Engineer: The surface this nanobody covers is a mostly helical patch on a YciI family protein from Luteolibacter, where nonpolar side chains lie among charged ones.

The target sequence is: MQFVLLIIHADPARWNSLTTDQRNEVHEACGVWHQELVDKGVAVHAVGLQAPDTTTVVRQKSGSVIVTDGPFSESKEVIGGFEIIDCASKEEAIAIAGRFPALDAGAVIEVRPTVTGPCKD

The starting nanobody is: QVQLQESGGGLVQAGGSLRLSCAASGGSIRYYYMGWFRQAPGKEREFVAASKWVLGRTYYADSVRGRFTISRDNAKNTVYLEMNSLKPEDTAVYYCAATRLAGGNLYDPSEYDFWGQGTQVTVSS

The predicted pose of the binder on its target:
């Protein structure tokens, strides 16, 4: 079963309270976490995203395609990346997400099952 | 594949102190989350203390907070449990446990992949 783990920077104050060495430890720990998923054959794909100020929004308005700079949401909660995993159940996916080291540093994960193929169902 | 061996258990009078050691072999504990658990006769294994390598965080069961201290020495590949102000209720077999993944429920034994054989601690009145 495939799940998307959406990695969200939910508490920037918590992250900003860390020292540079502590942030490096968190990044190192996230690398270890990811490598364990690779070694177990659970990791399908992972992508880190650049900061929200690099975002371009594309939408349809009044019959035209409109392109604007900046994030769609002005929320402080920002998607930082995602991991696609293939595991036995949602319970296992939640357990994998619960071990993500940056949860201690202001991140949260949304665990969402995938549909079959793009734009289906 | 990490192998764990506890040592330092024994008989001690109430109010006394012991230091348990958990020596690791077959792999470095640098990126491991380490825990101590204990099991008294006829009871389920219960959480004592845990050490995350990330951000230096430590966690303690309420029954041992302020009396026990978990620490690690990555250079010696060893985790310690310093036990002070021991009580008869602390009598148990103490187990060291390890897992590579961070962020889980470190007080849950099912979260740990590797276990030692245990060391007996007996606290007499």
């Amino acid at each position: 079963m495939q799940f998307v783990l959406l990695i969200i920077h939910a508490d920037p104050a918590r992250w900003n309270s860390l020292t540079t060495d502590q942030r490096n430890e968190v990044h190192e720990a996230c690398g270890v976490w990811h490598q364990e998923l690779v070694d177990k054959g659970v990791a399908v794909h992972a992508v880190g995203l650049q900061a929200p100020d690099t975002t371009t929004v594309v939408r349809q308005k009044s019959g035209s395609v409109i392109v604007t700079d900046g994030p769609f949401s002005e929320s402080k909660e920002v998607i930082g990346g995602f991991e696609i995993i293939d595991c036995a159940s949602k319970e296992e996916a939640i357990a994998i997400a619960g071990r993500f080291p940056a949860l201690d540093a202001g991140a949260v994960i949304e665990v969402r099952p995938t549909v079959t193929g793009p734009c289906k169902d | 594949q990490v192998q764990l061996q506890e040592s330092g258990g024994g008989l001690v009078q109430a109010g006394g102190s012991l230091r348990l050691s958990c020596a690791a072999s077959g792999g470095s504990i640098r990126y491991y989350y380490m825990g101590w658990f204990r099991q008294a006769p006829g009871k389920e294994r219960e959480f004592v203390a845990a050490s995350k390598w990330v951000l230096g965080r430590t966690y303690y069961a309420d029954s041992v907070r302020g009396r026990f201290t978990i620490s690690r020495d990555n250079a010696k590949n060893t985790v310690y449990l310093e036990m002070n102000s021991l009580k008869p209720e602390d009598t148990a077999v103490y187990y060291c446990a390890a897992t590579r993944l961070a962020g889980g429920n470190l007080y849950d034994p099912s979260e740990y992949d590797f276990w030692g054989q245990g060391t007996q601690v007996t606290v007499s009145s």

Analyst: Every structure and outcome here comes from computational prediction, not from measurement. Numbering runs sequentially along each chain and follows no antibody scheme.

Engineer: In the binder's CDR3, Glu111 forms a salt bridge with target Arg99. What happens with arginine in place of Glu111?

Analyst: That is expected to reduce affinity, so the starting design remains the incumbent. The variant has no reliable pose, but reversing the charge probably turns attraction to Arg99 into repulsion.

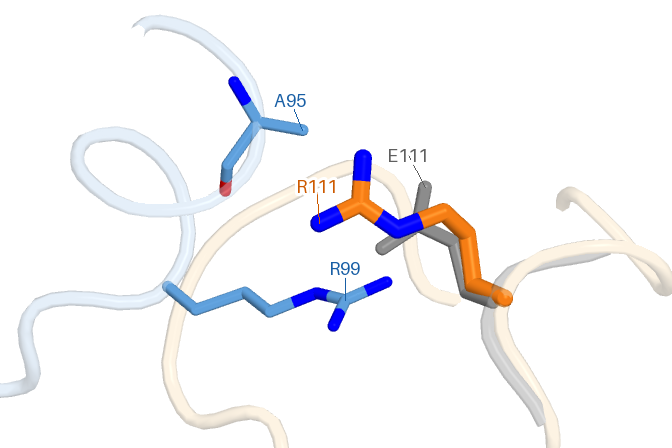
Arginine (orange) in place of Glu111 (gray), laid onto the earlier design's pose, with target Ala95 and Arg99 in blue. In every panel, a dashed line is a polar contact in that particular model; only those that persist from model to model count as bonds in the text.

Engineer: What about glutamine in place of Gly104, a CDR3 residue that grazes target Gly98 and Arg99?

Analyst: Predicted affinity is about the same, and the incumbent stays. Glutamine brushes target Gly98 and Leu103, while binder Ala102 loses contact with target Pro101. The added side chain seems to find little to hold.

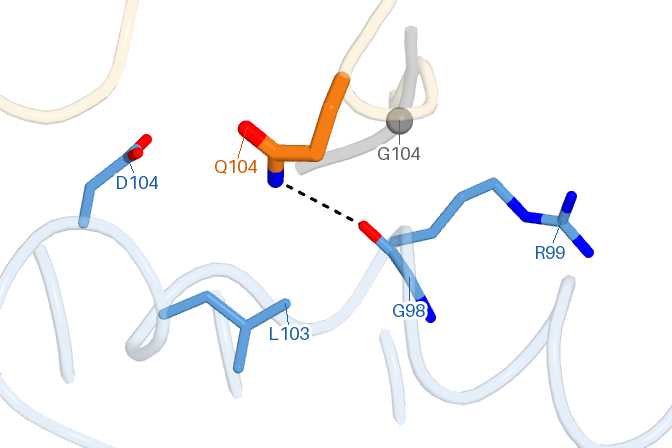
Glutamine in place of Gly104, with target Gly98, Arg99 and Leu103.

Engineer: Leu55 in CDR2 rests against target Leu18, Gln22, Val26 and Asp104, and has a backbone hydrogen bond to Glu25. How does phenylalanine in place of Leu55 fare?

Analyst: The edit is expected to reduce affinity. No dependable pose emerges, though a rigid, flat ring may fit poorly in a space that suits leucine.

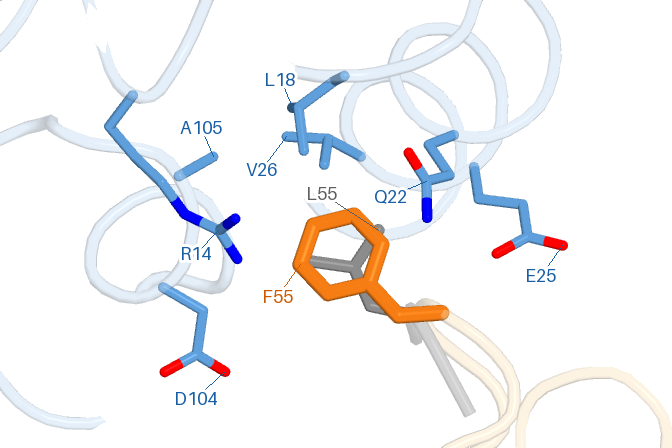
Phenylalanine in place of Leu55, with target Leu18, Gln22, Val26 and Asp104.

Engineer: And tryptophan in place of Leu101, which lies in CDR3 against target Glu36?

Analyst: Reduced affinity is expected. The variant's placement is uncertain, so I can only suggest that the indole is too bulky for this spot.

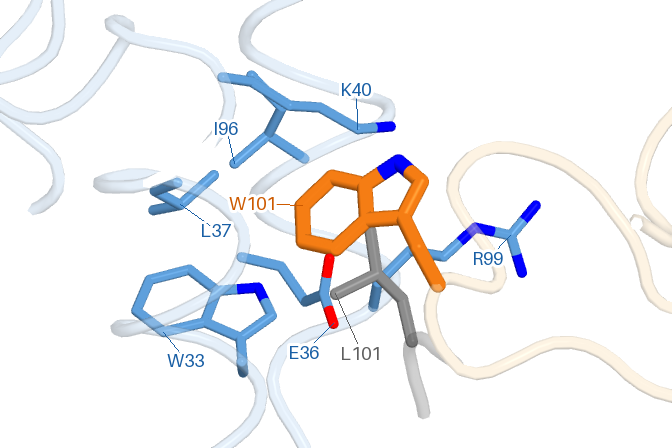
Tryptophan in place of Leu101, with target Trp33, Glu36 and Arg99.

Engineer: Back at the contact with target Leu18, Gln22, Val26 and Asp104, what does valine in place of Leu55 do?

Analyst: It is expected to reduce affinity sharply, and it leaves no trustworthy pose. Valine is shorter and branches next to the backbone. Together with the phenylalanine result, this suggests that leucine's reach and shape matter beyond simple hydrophobicity.

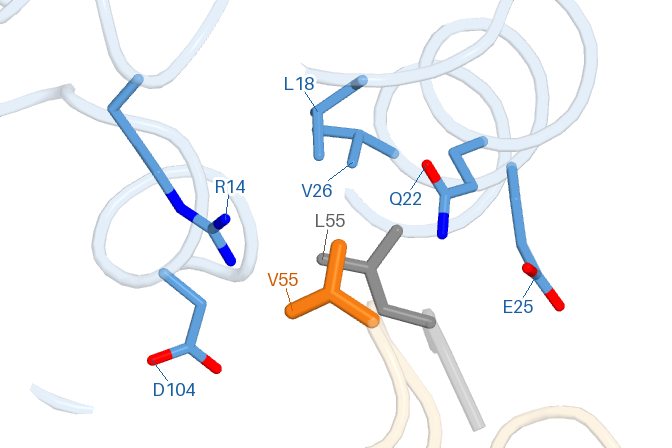
Valine in place of Leu55, with target Leu18, Gln22 and Val26.

Engineer: Trp53 in CDR2 leans on target Glu28 and Ala29. What about asparagine in place of Trp53?

Analyst: A large reduction in affinity is expected. The new contacts are unresolved, but a small polar amide presumably cannot cover the helix as a broad ring does.

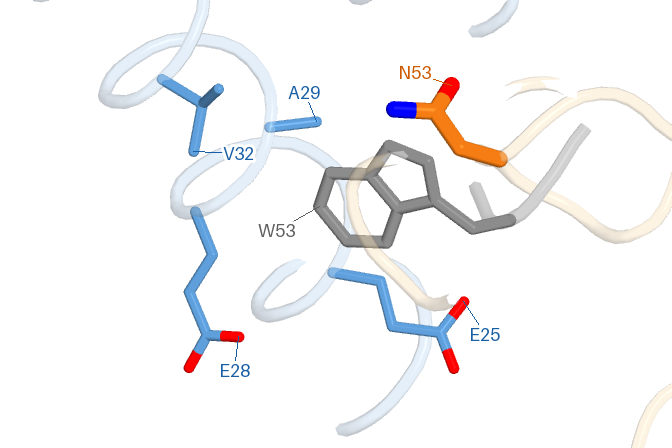
Asparagine in place of Trp53, with target Glu28 and Ala29.

Engineer: Its neighbor Val54 touches target Val26 and Ala29. What follows from phenylalanine in place of Val54?

Analyst: This is expected to enhance affinity, and the variant becomes the incumbent. The ring meets target Leu18, Gln22 and Val26, and the pose shifts. Binder Arg30 gains a salt bridge to target Glu25, binder Tyr31 reaches target Ala29, and binder Tyr33 hydrogen-bonds to target Asp104. Meanwhile binder Trp53 leaves target Glu28, and binder Leu55 loses target Glu25 and Val26. The larger side chain may fill the nonpolar patch better, though the rearrangement could contribute too.

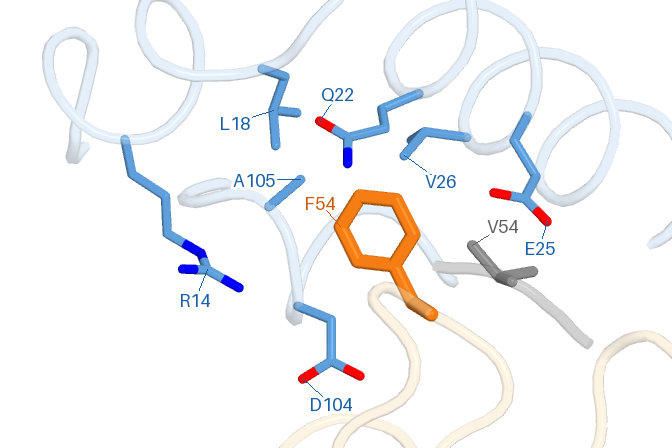
Phenylalanine in place of Val54, with target Leu18, Gln22 and Val26.

Engineer: In this pose, binder Leu101 sits against target Gly98. How about phenylalanine in place of Leu101?

Analyst: Expected affinity is essentially unchanged, so leucine stays. The ring rests on the same glycine and apparently adds nothing useful.

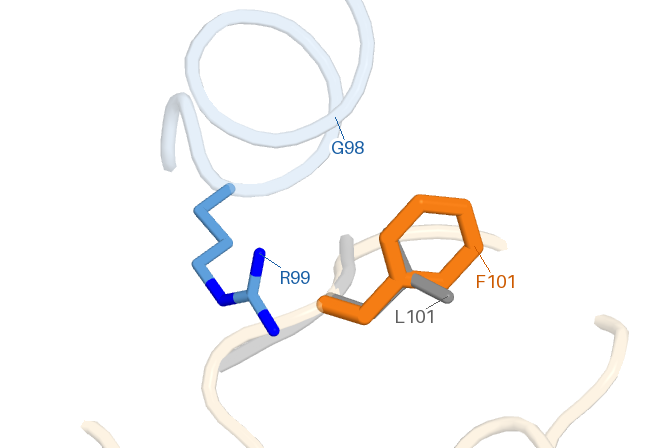
Phenylalanine in place of Leu101, with target Gly98 and Arg99.

Engineer: Tyr31 in CDR1 lies across target Glu28, Ala29 and Val32, and hydrogen-bonds to Glu28. What does threonine in place of Tyr31 give?

Analyst: It is expected to reduce affinity greatly. There is no convincing pose to inspect, but threonine is probably too short to span that stretch of helix, even though it keeps a hydroxyl.

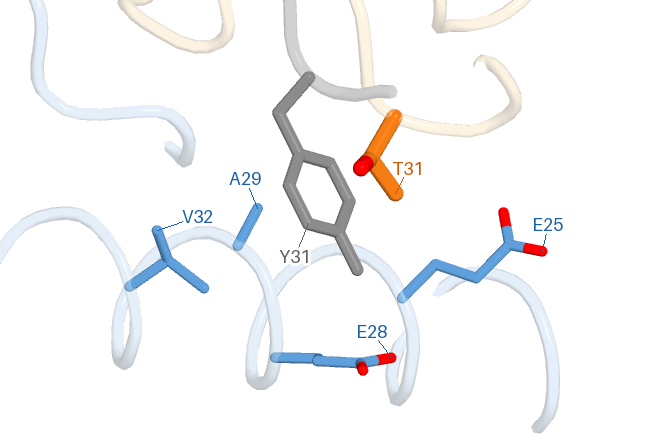
Threonine in place of Tyr31, with target Glu28, Ala29 and Val32.

Engineer: And phenylalanine in place of Tyr31, starting from those same contacts?

Analyst: Here the edit is expected to enhance affinity, so Phe31 joins Phe54 in the incumbent. The ring still covers target Glu28, Ala29 and Val32, without the hydrogen bond. I infer that the ring does the work, and that the bond may not repay the cost of stripping water from the hydroxyl.

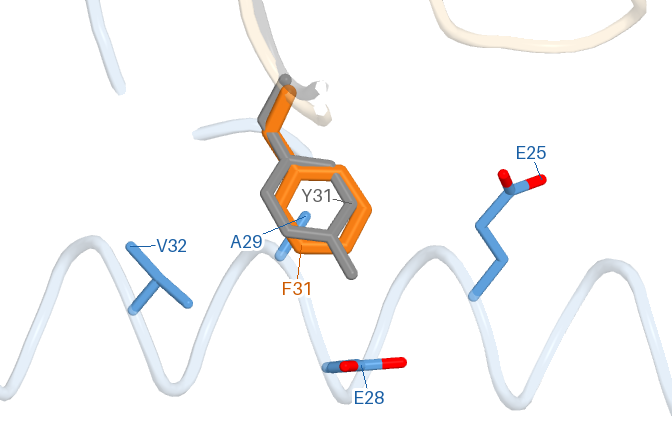
Phenylalanine in place of Tyr31, with target Glu28, Ala29 and Val32.

Engineer: Ala102 in CDR3 touches target Leu103 and makes a backbone-to-backbone hydrogen bond with target Gly98. What about isoleucine in place of Ala102?

Analyst: Affinity is expected to be much reduced. Isoleucine keeps the hydrogen bond and contacts target Arg99, Leu103 and Asp104, while binder Tyr33 stops packing against Asp104. The branched side chain may crowd the interface, so touching more of the target need not mean fitting it better.

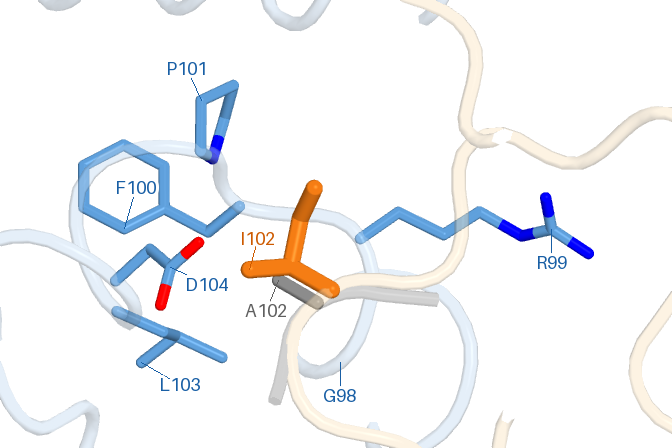
Isoleucine in place of Ala102, with target Gly98, Arg99, Leu103 and Asp104.

Engineer: Binder Phe54 now nestles among target Leu18, Gln22, Val26, Asp104 and Ala105. How does leucine in place of Phe54 compare?

Analyst: It is expected to leave affinity about level, and phenylalanine is retained. Leucine keeps only the contact with target Val26, so the contacts do not explain the tie. Perhaps a hydrophobic side chain longer than valine is enough.

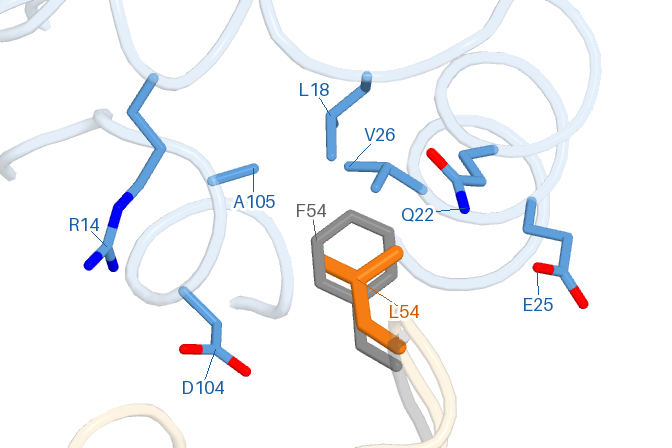
Leucine in place of Phe54, with target Leu18, Gln22 and Val26.

Engineer: Tyr33 in CDR1 presses against target Asp104 and hydrogen-bonds to it. What happens with proline in place of Tyr33?

Analyst: That is expected to reduce affinity substantially. Proline makes no consistent target contact, and a salt bridge between binder Asp113 and target Arg99 disappears. Besides giving up the hold on Asp104, proline may distort the binder's backbone.

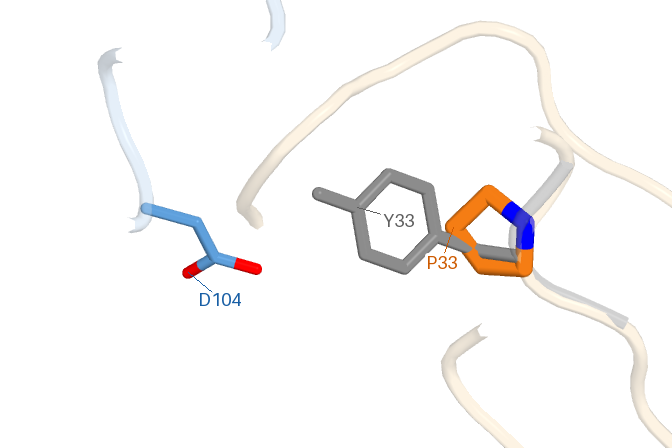
Proline in place of Tyr33, with target Asp104.

Engineer: What about glycine in place of Arg30, a CDR1 residue that now lightly touches target Glu28?

Analyst: A steep reduction in affinity is expected, with no settled pose. Such a light contact does not account for it. The positive charge may complement this acidic helix, or glycine may make the loop too flexible.

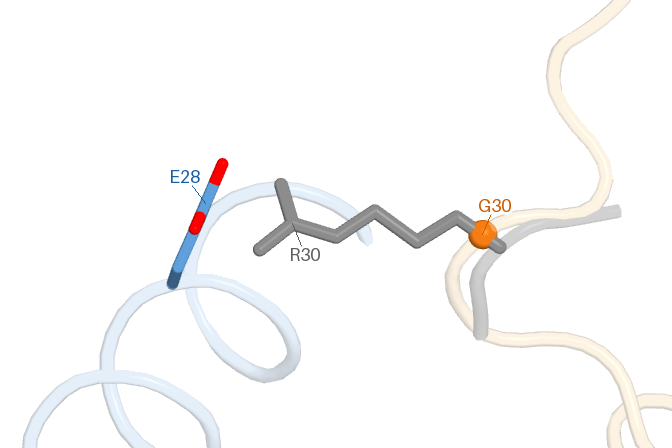
Glycine in place of Arg30, with target Glu28.

Engineer: Returning to the binder leucine against target Gly98, what does proline in place of Leu101 do?

Analyst: It is expected to reduce affinity severely. The new proline contacts the target's own Pro101 instead. Packing is also lost between binder Tyr33 and target Asp104, and between binder Ala102 and target Leu103. Proline's restricted backbone probably reshapes CDR3.

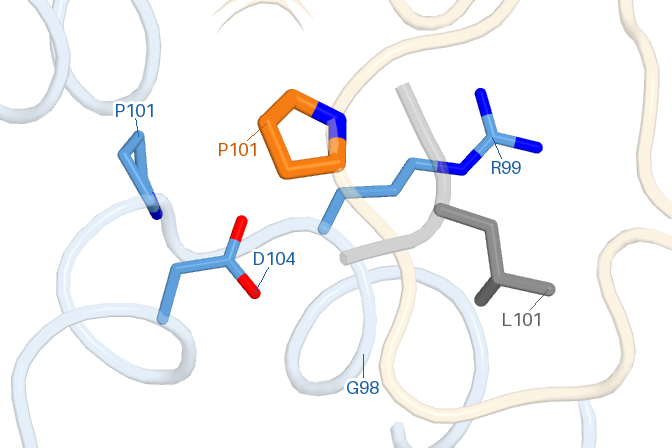
Proline in place of Leu101, with target Gly98, Pro101 and Asp104.

Engineer: And phenylalanine in place of Tyr33, the binder residue that packs and hydrogen-bonds with target Asp104?

Analyst: The expectation is reduced affinity. The ring has no lasting target contact, binder Phe54 loses target Ala105, and binder Ala102 loses target Leu103. Unlike at binder position 31, the hydroxyl seems important here, probably because it anchors the ring to the aspartate.

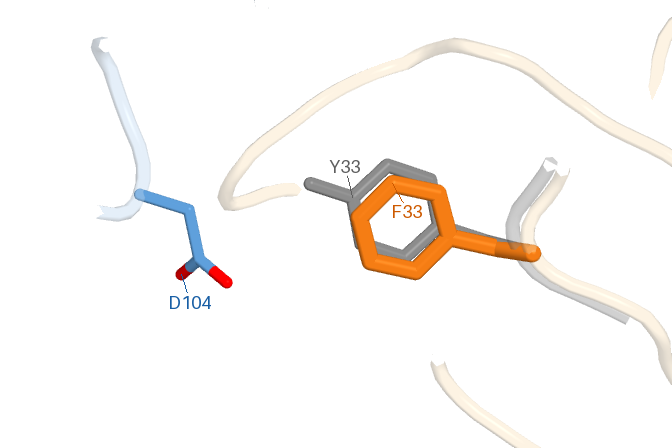
Phenylalanine in place of Tyr33, with target Asp104.

Engineer: Arg57 in CDR2 has no persistent target contact in the incumbent. What comes of glutamate in place of Arg57?

Analyst: The edit is expected to enhance affinity and is carried into the incumbent. Glutamate just brushes target Arg14. Since binder Arg57 lies near that same positive charge in the starting design, the likely benefit is electrostatic, with repulsion replaced by a loose attraction.

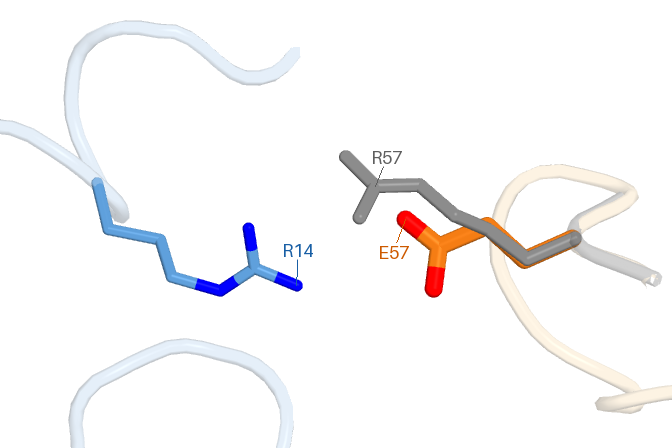
Glutamate in place of Arg57, with target Arg14.

Engineer: Binder Gly104 now makes no regular contact with the target. How about leucine in place of Gly104?

Analyst: It is expected to reduce affinity, so glycine stays. Leucine finds no stable partner, binder Lys52 loses its salt bridge to target Asp104, and binder Leu55 leaves target Leu18. The effect looks indirect. Glutamine is tolerated in the starting design, so the cause may be leucine itself or the changed pose.

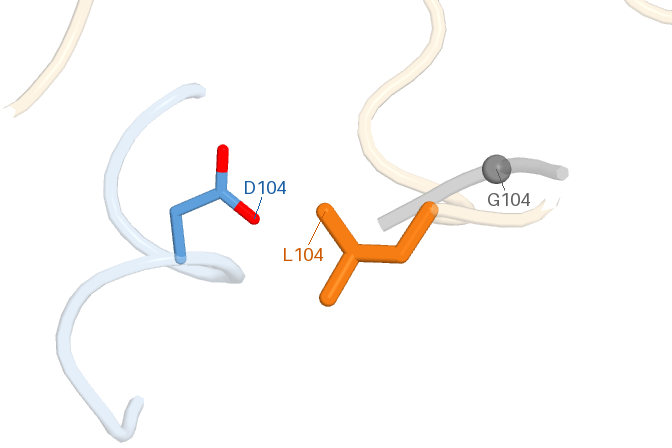
Leucine in place of Gly104, with target Asp104.

Engineer: Which design comes out best overall?

Analyst: The one with phenylalanine in place of Tyr31, phenylalanine in place of Val54 and glutamate in place of Arg57. Together these edits are expected to enhance affinity greatly over the start, although confidence in the modelled interface is only moderate.

Its sequence is: QVQLQESGGGLVQAGGSLRLSCAASGGSIRFYYMGWFRQAPGKEREFVAASKWFLGETYYADSVRGRFTISRDNAKNTVYLEMNSLKPEDTAVYYCAATRLAGGNLYDPSEYDFWGQGTQVTVSS

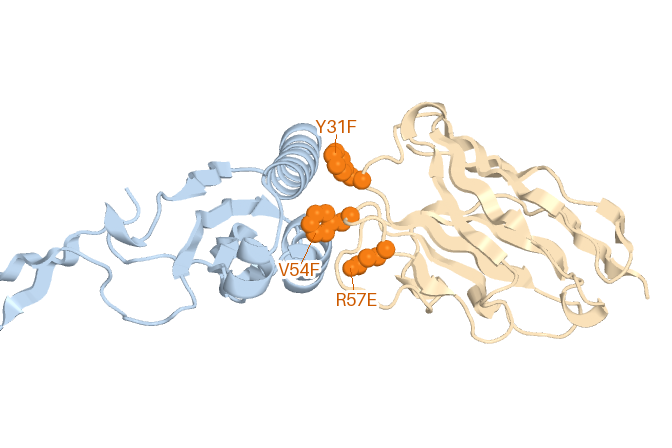
The whole final complex, with the target pale blue, the binder pale orange and the side chains that differ from the start as orange spheres.

Engineer: What does this target want from a binder?

Analyst: The predictions favor broad hydrophobic side chains over the target surface from Leu18 to Val32. On the binder, that means phenylalanine at 31, tryptophan at 53, phenylalanine or leucine at 54, and leucine at 55, though the edits at 53 and 55 apply only to the starting pose. Target Asp104 is best served by polar partners, namely the binder's Tyr33 hydroxyl and Lys52.

Around this core, they favor complementary charges. Binder Arg30, Arg100 and Asp113 form modelled salt bridges with target Glu28, Glu36 and Arg99 respectively, and binder Glu57 lies near target Arg14. The case for Lys52, Arg100 and Asp113 rests on contacts alone. In CDR3, leucine or phenylalanine suits position 101, and a small alanine suits 102, where the backbone pairs with target Gly98.

They disfavor small polar replacements for the binder's rings at 31 and 53, losing the hydroxyl at 33, proline at 33 or 101, glycine at 30 and a positive charge at 111. They also weigh against adding hydrophobic bulk to CDR3 as tryptophan at 101, isoleucine at 102 or leucine at 104.